# Changing a helical minibinder against a MATH domain protein

The target is a MATH domain-containing protein from Coluteocarpeae.

Target sequence: MPVGASAPMLTWVIKDFKSVQDPKVIESPEFESGGCKWCVMFYPKGVTGHLSMSMYMAVVDSEDKPPGWKIDAKVWLSIESQSERMVLDGEEIRFDAECPKWGMSNWFRLHKPKDCFLDLHGDLKIEAHVEVVHKSRV

Starting binder: MTVEEYMNKFKEAEGHGEDGIKRFLREVGEKDLEAAKELVELIIDYISELKKVYVEHGGDEELYDELEKEFKKELREILKKVAQ

Co-folded model of the target and the binder:
Amino acid sequence: MPVGASAPMLTWVIKDFKSVQDPKVIESPEFESGGCKWCVMFYPKGVTGHLSMSMYMAVVDSEDKPPGWKIDAKVWLSIESQSERMVLDGEEIRFDAECPKWGMSNWFRLHKPKDCFLDLHGDLKIEAHVEVVHKSRV
Amino acid sequence: MTVEEYMNKFKEAEGHGEDGIKRFLREVGEKDLEAAKELVELIIDYISELKKVYVEHGGDEELYDELEKEFKKELREILKKVAQ
């Protein structure tokens, strides 16, 4: 959570994670921040389908934005259970058409097996917060 | 640019996923191919070090080895293309 924030903009519980059928990606409900729509994209088996789960803060409808668009934002993502927590934050992350999402990839941010993050009910809890710092005029 | 500065920029780029890593490596290579080659070796070393943590927490070592091998191949292909 960013300093001074009382609650995340998104609290998303994926119920009974071990029973999740094989969609490549699951999208959270949308939420607004800084005049932009955002969601969390969660990959139960990772983008490659094998290594580990991954998740990203993503700009919704990024393909509908004018060419050359850029959004700089502070991003916080967490995944936690009663005993385990993984937090990722970025002070100024650039989102644009080539890279419209940012988060925890398979390789570098989420190295624990996904079962470590399940609560007593087999659920995953994801929290997210995003604050726009700058937007391009393009 | 220092090794620390390269790795900090890489970690941010990695958050965008493989597309971000590839874009970052391409951008570095277009300006300074030797820096890009050095960066790839640093990335490879970093991934190898992270395997220990992954396996220690119950991860499948053989799966990690296979995915690591494929990712190394992709990074080297980017260097090859930039070098032409």

All structures and outcomes described here were computed with a structural model and remain unverified by experiment.

## E14A, G15K, H57Q and F71W

In the starting binder, E14 hydrogen-bonded to target S105 and lay against F108, while G15 made a backbone hydrogen bond with target G103. Binder H57 grazed target K112 and P113, and F71 rested on target W107.

This candidate outperformed the start in silico, and all four changes were carried into the current lead. In a shifted pose, K15 kept the backbone bond and added packing on target W102. A14 met target S105 and W107, Q57 touched P113, and W71 spanned W107 and L110. Binder D19 gained a salt bridge to target K101, although E12 lost its contacts. Better coverage of the target's two tryptophans may have helped, but no change could be credited alone.

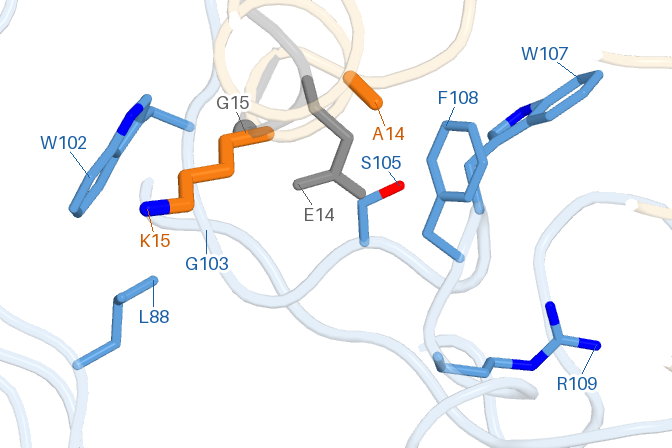
G15K and E14A near target W102, G103, S105 and W107, with old side chains gray, new ones orange and target residues blue. Each close-up shows one of several predicted models, with close polar atoms joined by dashes; the description keeps to bonds found in a majority of the models.

## K15H and E70G

Binder K15 lay on target W102, and binder E70 had no stable contact. The candidate performed on par with the current lead in silico and was not kept. H15 preserved the lysine's contacts, reached target L88 and added a hydrogen bond to G103. Lost contacts at binder A14 and I21 may have offset those gains.

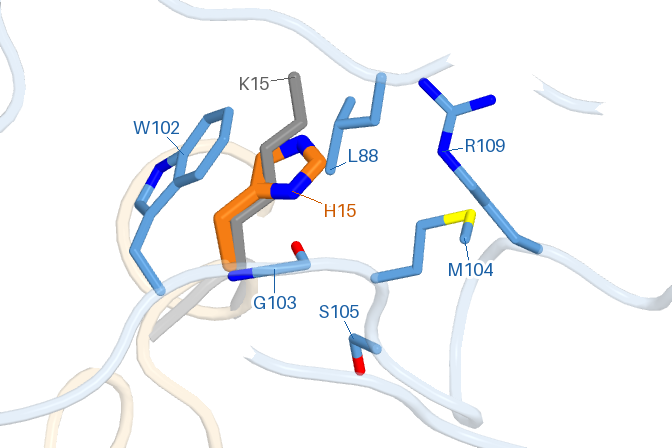
K15H beside target L88, W102 and G103.

## F10K and W71E

Both original binder residues leaned on target W107, with F10 also touching F108 and W71 touching L110. In silico, the candidate underperformed the current lead. Neither replacement held a contact, the pose moved, and binder A14 and I21 also left W107. Charged side chains were probably poor substitutes for rings on this nonpolar surface.

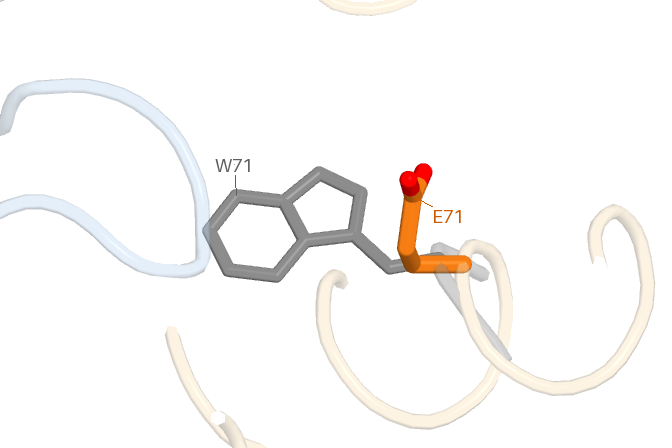
W71E, with the old binder laid onto the new pose and no target residue close enough to draw.

## R23Q and R26Y

Binder R23 formed a salt bridge with target D96 and lay against E98 and C99, while binder R26 paired with target E98. This pair of changes underperformed by a wide margin in silico. The model could no longer place the binder reliably, plausibly because both positive charges facing the acidic loop were gone.

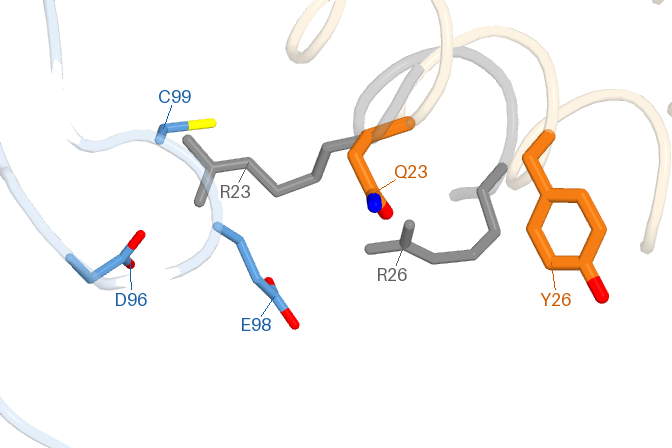
R23Q and R26Y by target D96, E98 and C99.

## E18Q and D19H

Binder E18 had no lasting contact, whereas D19 touched target C99 and formed a salt bridge with K101. The candidate greatly underperformed in silico, and its pose was uncertain. Histidine cannot supply a negative charge for the target lysine, making D19H the likelier cause, though it was not tested alone.

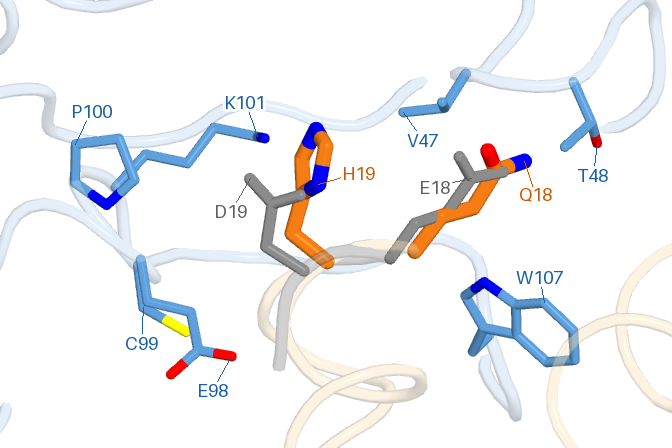
D19H and E18Q laid onto the earlier pose, near target C99, P100 and K101.

## I21V and L63K

Binder I21 sat on target W107, while L63 had no consistent partner. In silico, the candidate roughly matched the current lead, which stayed in place. V21 still reached target W107, and K63 only brushed H50. The smaller branched side chain apparently did much the same job as isoleucine.

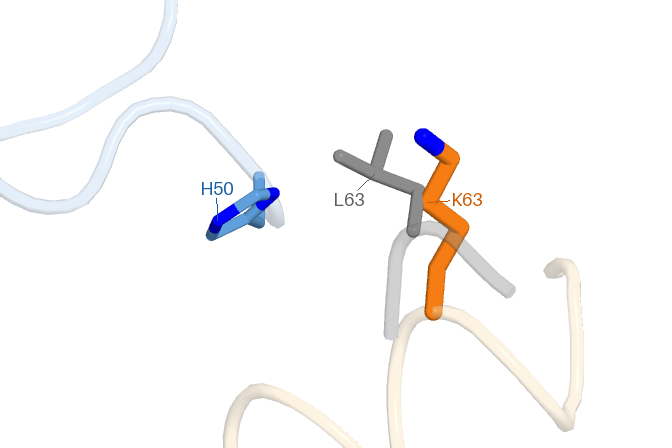
L63K near target H50.

## K15E and W71F

Binder K15 covered target W102, and binder W71 bridged target W107 and L110. The candidate underperformed in silico. E15 retained the lysine's contacts and even hydrogen-bonded to target W102, but F71 reached only W107. Either the smaller ring or the reversed charge could have been responsible.

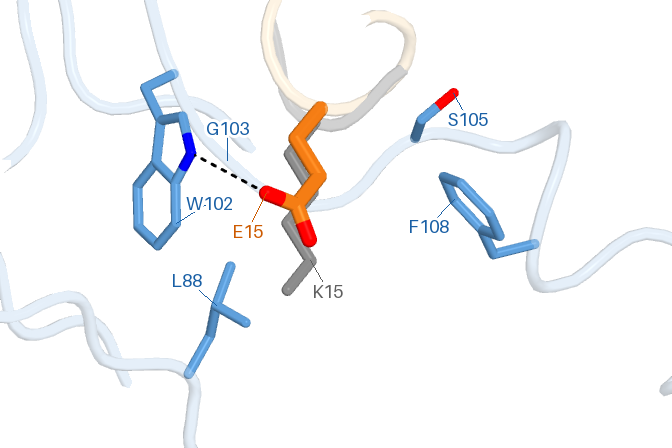
K15E next to target W102 and G103.

## A14E, K15G, Y64E and W71F

Three of these changes restored starting residues. Binder A14 had touched target S105 and W107, K15 had touched W102 and G103, and Y64 and W71 had shared L110, with W71 also on W107.

Together, the changes underperformed the current lead in silico. The pose shifted, and of the four positions only G15 kept a contact, its backbone bond to target G103. Binder D19 also lost its salt bridge. The backbone bond alone seemingly could not make up for the missing side-chain contacts.

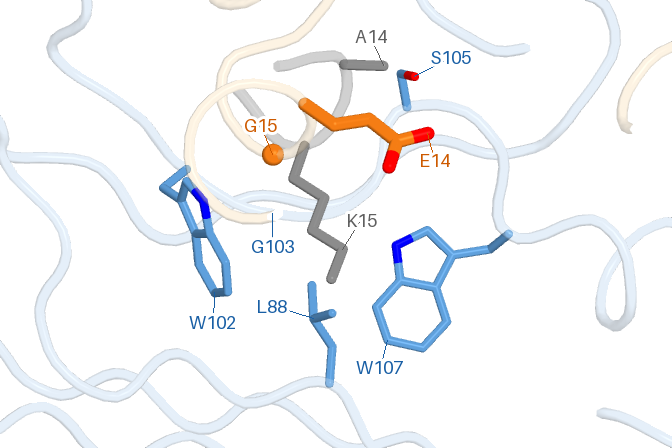
K15G and A14E near target W102, G103, S105 and W107.

## L50Q and E74R

Binder L50 packed against target L110 and H111, and binder E74 skimmed target T48. The candidate outperformed the current lead in silico and replaced it. Neither Q50 nor R74 made a stable contact, and binder L67 left target H50, so the contacts did not explain the gain.

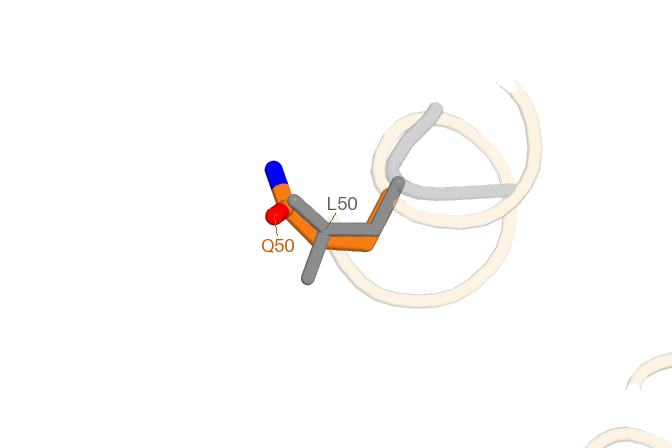
L50Q, with the old binder laid onto the new pose and no target residue within drawing range.

## G20V and R23V

Binder G20 just reached target C99, beside the salt bridge from binder R23 to target D96. This candidate underperformed heavily in silico and yielded no dependable pose. Valine could not replace the arginine's charge, and a branched side chain at position 20 may have crowded the target loop.

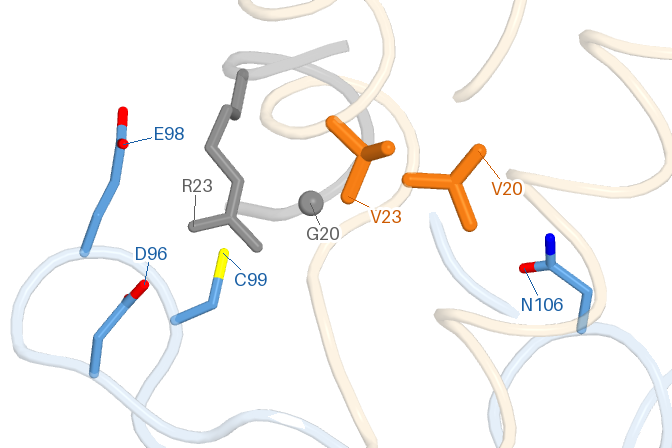
R23V and G20V laid onto the earlier pose, near target D96, E98 and C99.

## M1P and L39V

Neither binder M1, at the chain's start, nor L39, in the third helix, had a steady hold on the target. The candidate outperformed in silico and became the current lead. The new residues also stayed off the target, but binder F10 gained contact with target W107, K11 with F108, and E70 formed a salt bridge with K45. The effect was presumably indirect, perhaps through how the helices settled.

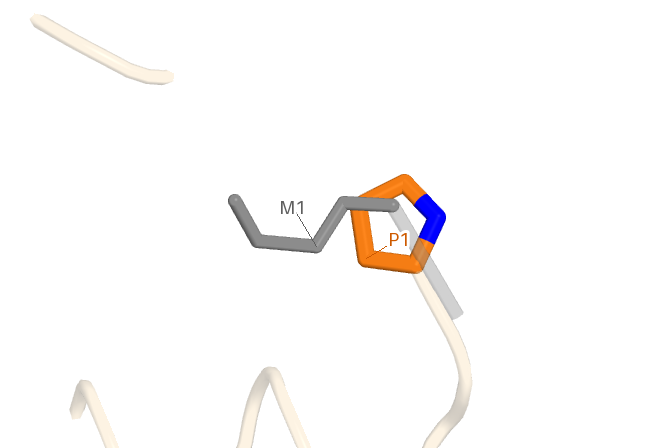
M1P, with the old binder laid onto the new pose and no target residue near enough to show.

## R26Y and L63Y

Binder R26 paired with target E98, and binder L63 touched target H50. In silico, these changes underperformed markedly. Y63 hydrogen-bonded to the backbone of target L51 and met L110, but Y26 found no partner. Binder R23 picked up target E98, while the shifted pose pulled F10 and K11 off the aromatic patch at target W107 and F108. Both candidates carrying R26Y had fared badly, suggesting that the arginine mattered.

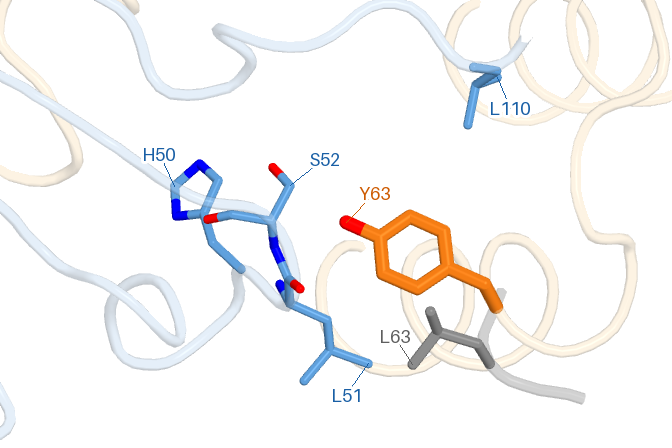
L63Y among target H50, L51, S52 and L110.

## I21F and Y54M

Binder I21 contacted target W107, and Y54 spanned target L51 and L110. The result strongly underperformed the current lead in silico. F21 stayed on target W107, but M54 kept only L110, and the salt bridges from binder D19 and E70 disappeared. Extra bulk at 21 or the missing ring at 54 may have disturbed the fit.

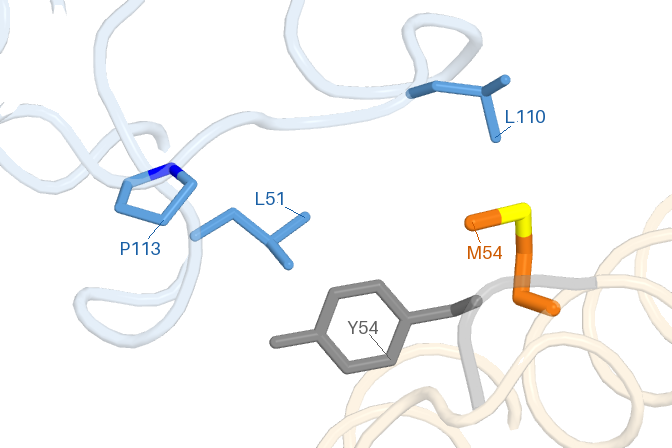
Y54M near target L51, L110 and P113.

## A14Q and K15A

Binder A14 nestled against target W107, while K15 met target W102 and G103. The candidate underperformed by a large amount in silico. A15 kept both partners, but Q14 traded target W107 for S105. The pose moved, and binder F10 and K11 lost target F108. Glutamine may have been too large for the site, though the shortening at 15 could also have contributed.

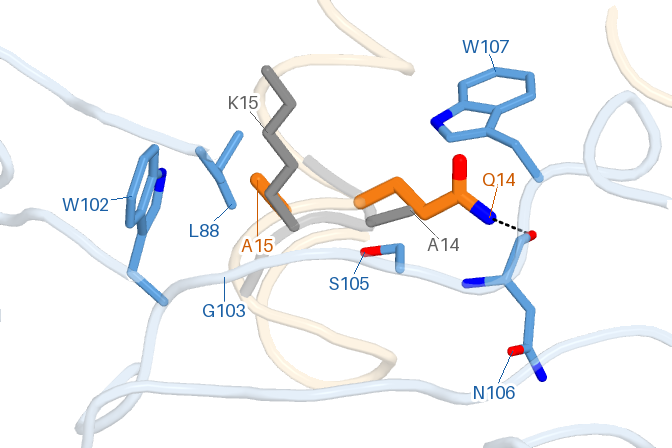
K15A and A14Q by target W102, G103, S105 and W107.

## Q57M and G58Y

Binder Q57, ending the third helix, and G58, in the following loop, had no persistent target contacts. In silico, the candidate severely underperformed. M57 reached target K112, and Y58 bonded to that residue's backbone and lay on P113. However, the pose shifted and binder F10 and K11 left the aromatic patch. New contacts at the edge seemed to come at the expense of central ones.

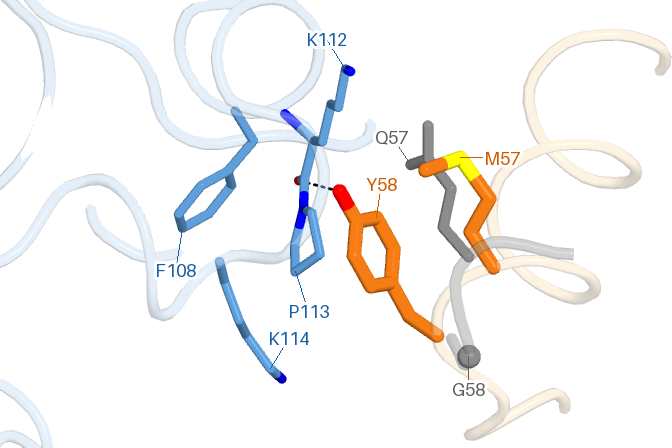
G58Y and Q57M near target K112 and P113, with the old binder laid onto the new pose.

## K11M, A14L, Y54L and L75M

Binder K11 touched target F108, A14 touched W107, Y54 covered L51 and L110, and L75 grazed W107. This set underperformed in silico. M11 held target F108 and L14 met S105 and W107, but L54 exchanged L51 for H111, and M75 made no stable contact. In the altered pose, binder F10 lost target F108 and I21 lost W107. Enlarging position 14 may again have displaced its neighbors.

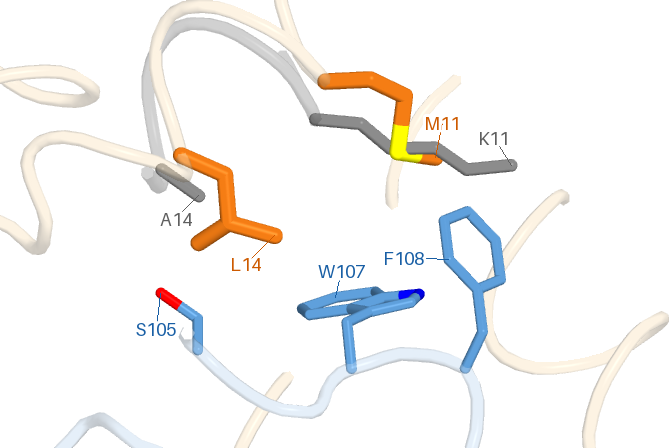
A14L and K11M near target S105, W107 and F108.

## K15Y, I21T, L63V and Y64N

Binder K15 met target W102 and G103, I21 met W107, and L63 met H50, while Y64 had no regular partner. The candidate underperformed the current lead in silico. Y15 added target L88, T21 moved to F108, and V63 and N64 reached H111. Binder F10, A14 and position 21 all lost target W107, which probably outweighed the additions.

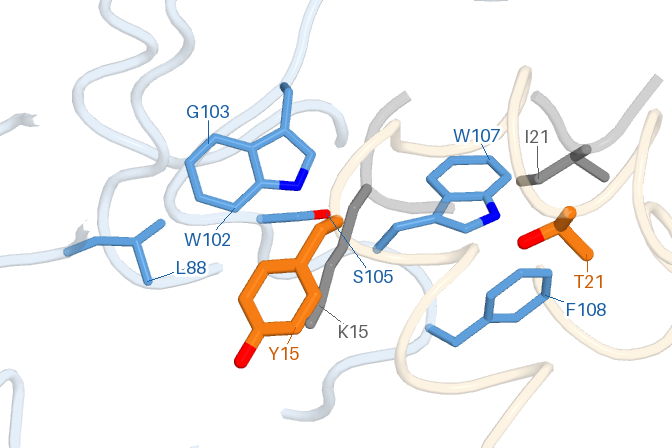
K15Y and I21T near target L88, W102, W107 and F108.

## The resulting design

The best design was the lead established by M1P and L39V, which also carried E14A, G15K, L50Q, H57Q, F71W and E74R. It far outperformed the start in silico, with a confidently predicted interface.

Final binder: PTVEEYMNKFKEAAKHGEDGIKRFLREVGEKDLEAAKEVVELIIDYISEQKKVYVEQGGDEELYDELEKEWKKRLREILKKVAQ

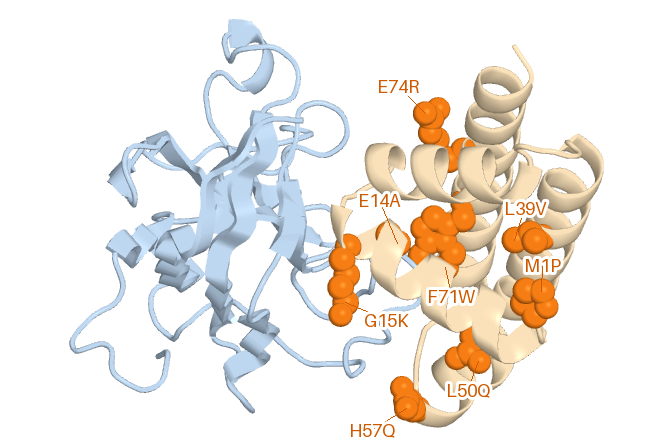
The final complex, with the target pale blue, the binder pale orange and side chains that differ from the start as orange spheres.

## What this target wants from a binder

The predictions favored close nonpolar packing around target W107 and F108. The binder supplied rings at F10, Y46 and W71, a small residue at A14, and further packing from M7, K11, I21 and I47. Valine appeared tolerable at 21. Nearby, binder Y54 covered target L51 and L110, and L63 and L67 lined the H50–S52 loop.

At target G103, the predictions favored a backbone hydrogen bond from binder position 15, with lysine or perhaps histidine lying on W102 alongside binder H16. They also favored complementary charges: binder R23 and R26 against target D96 and E98, D19 against K101 and, less certainly, E70 against K45.

Since changes always came in groups, the warnings are inferences. The predictions disfavored removing the charges at binder 19, 23 or 26, replacing the rings at 10, 54 or 71, enlarging 14, and adding edge contacts that drew the binder away from target W107 and F108.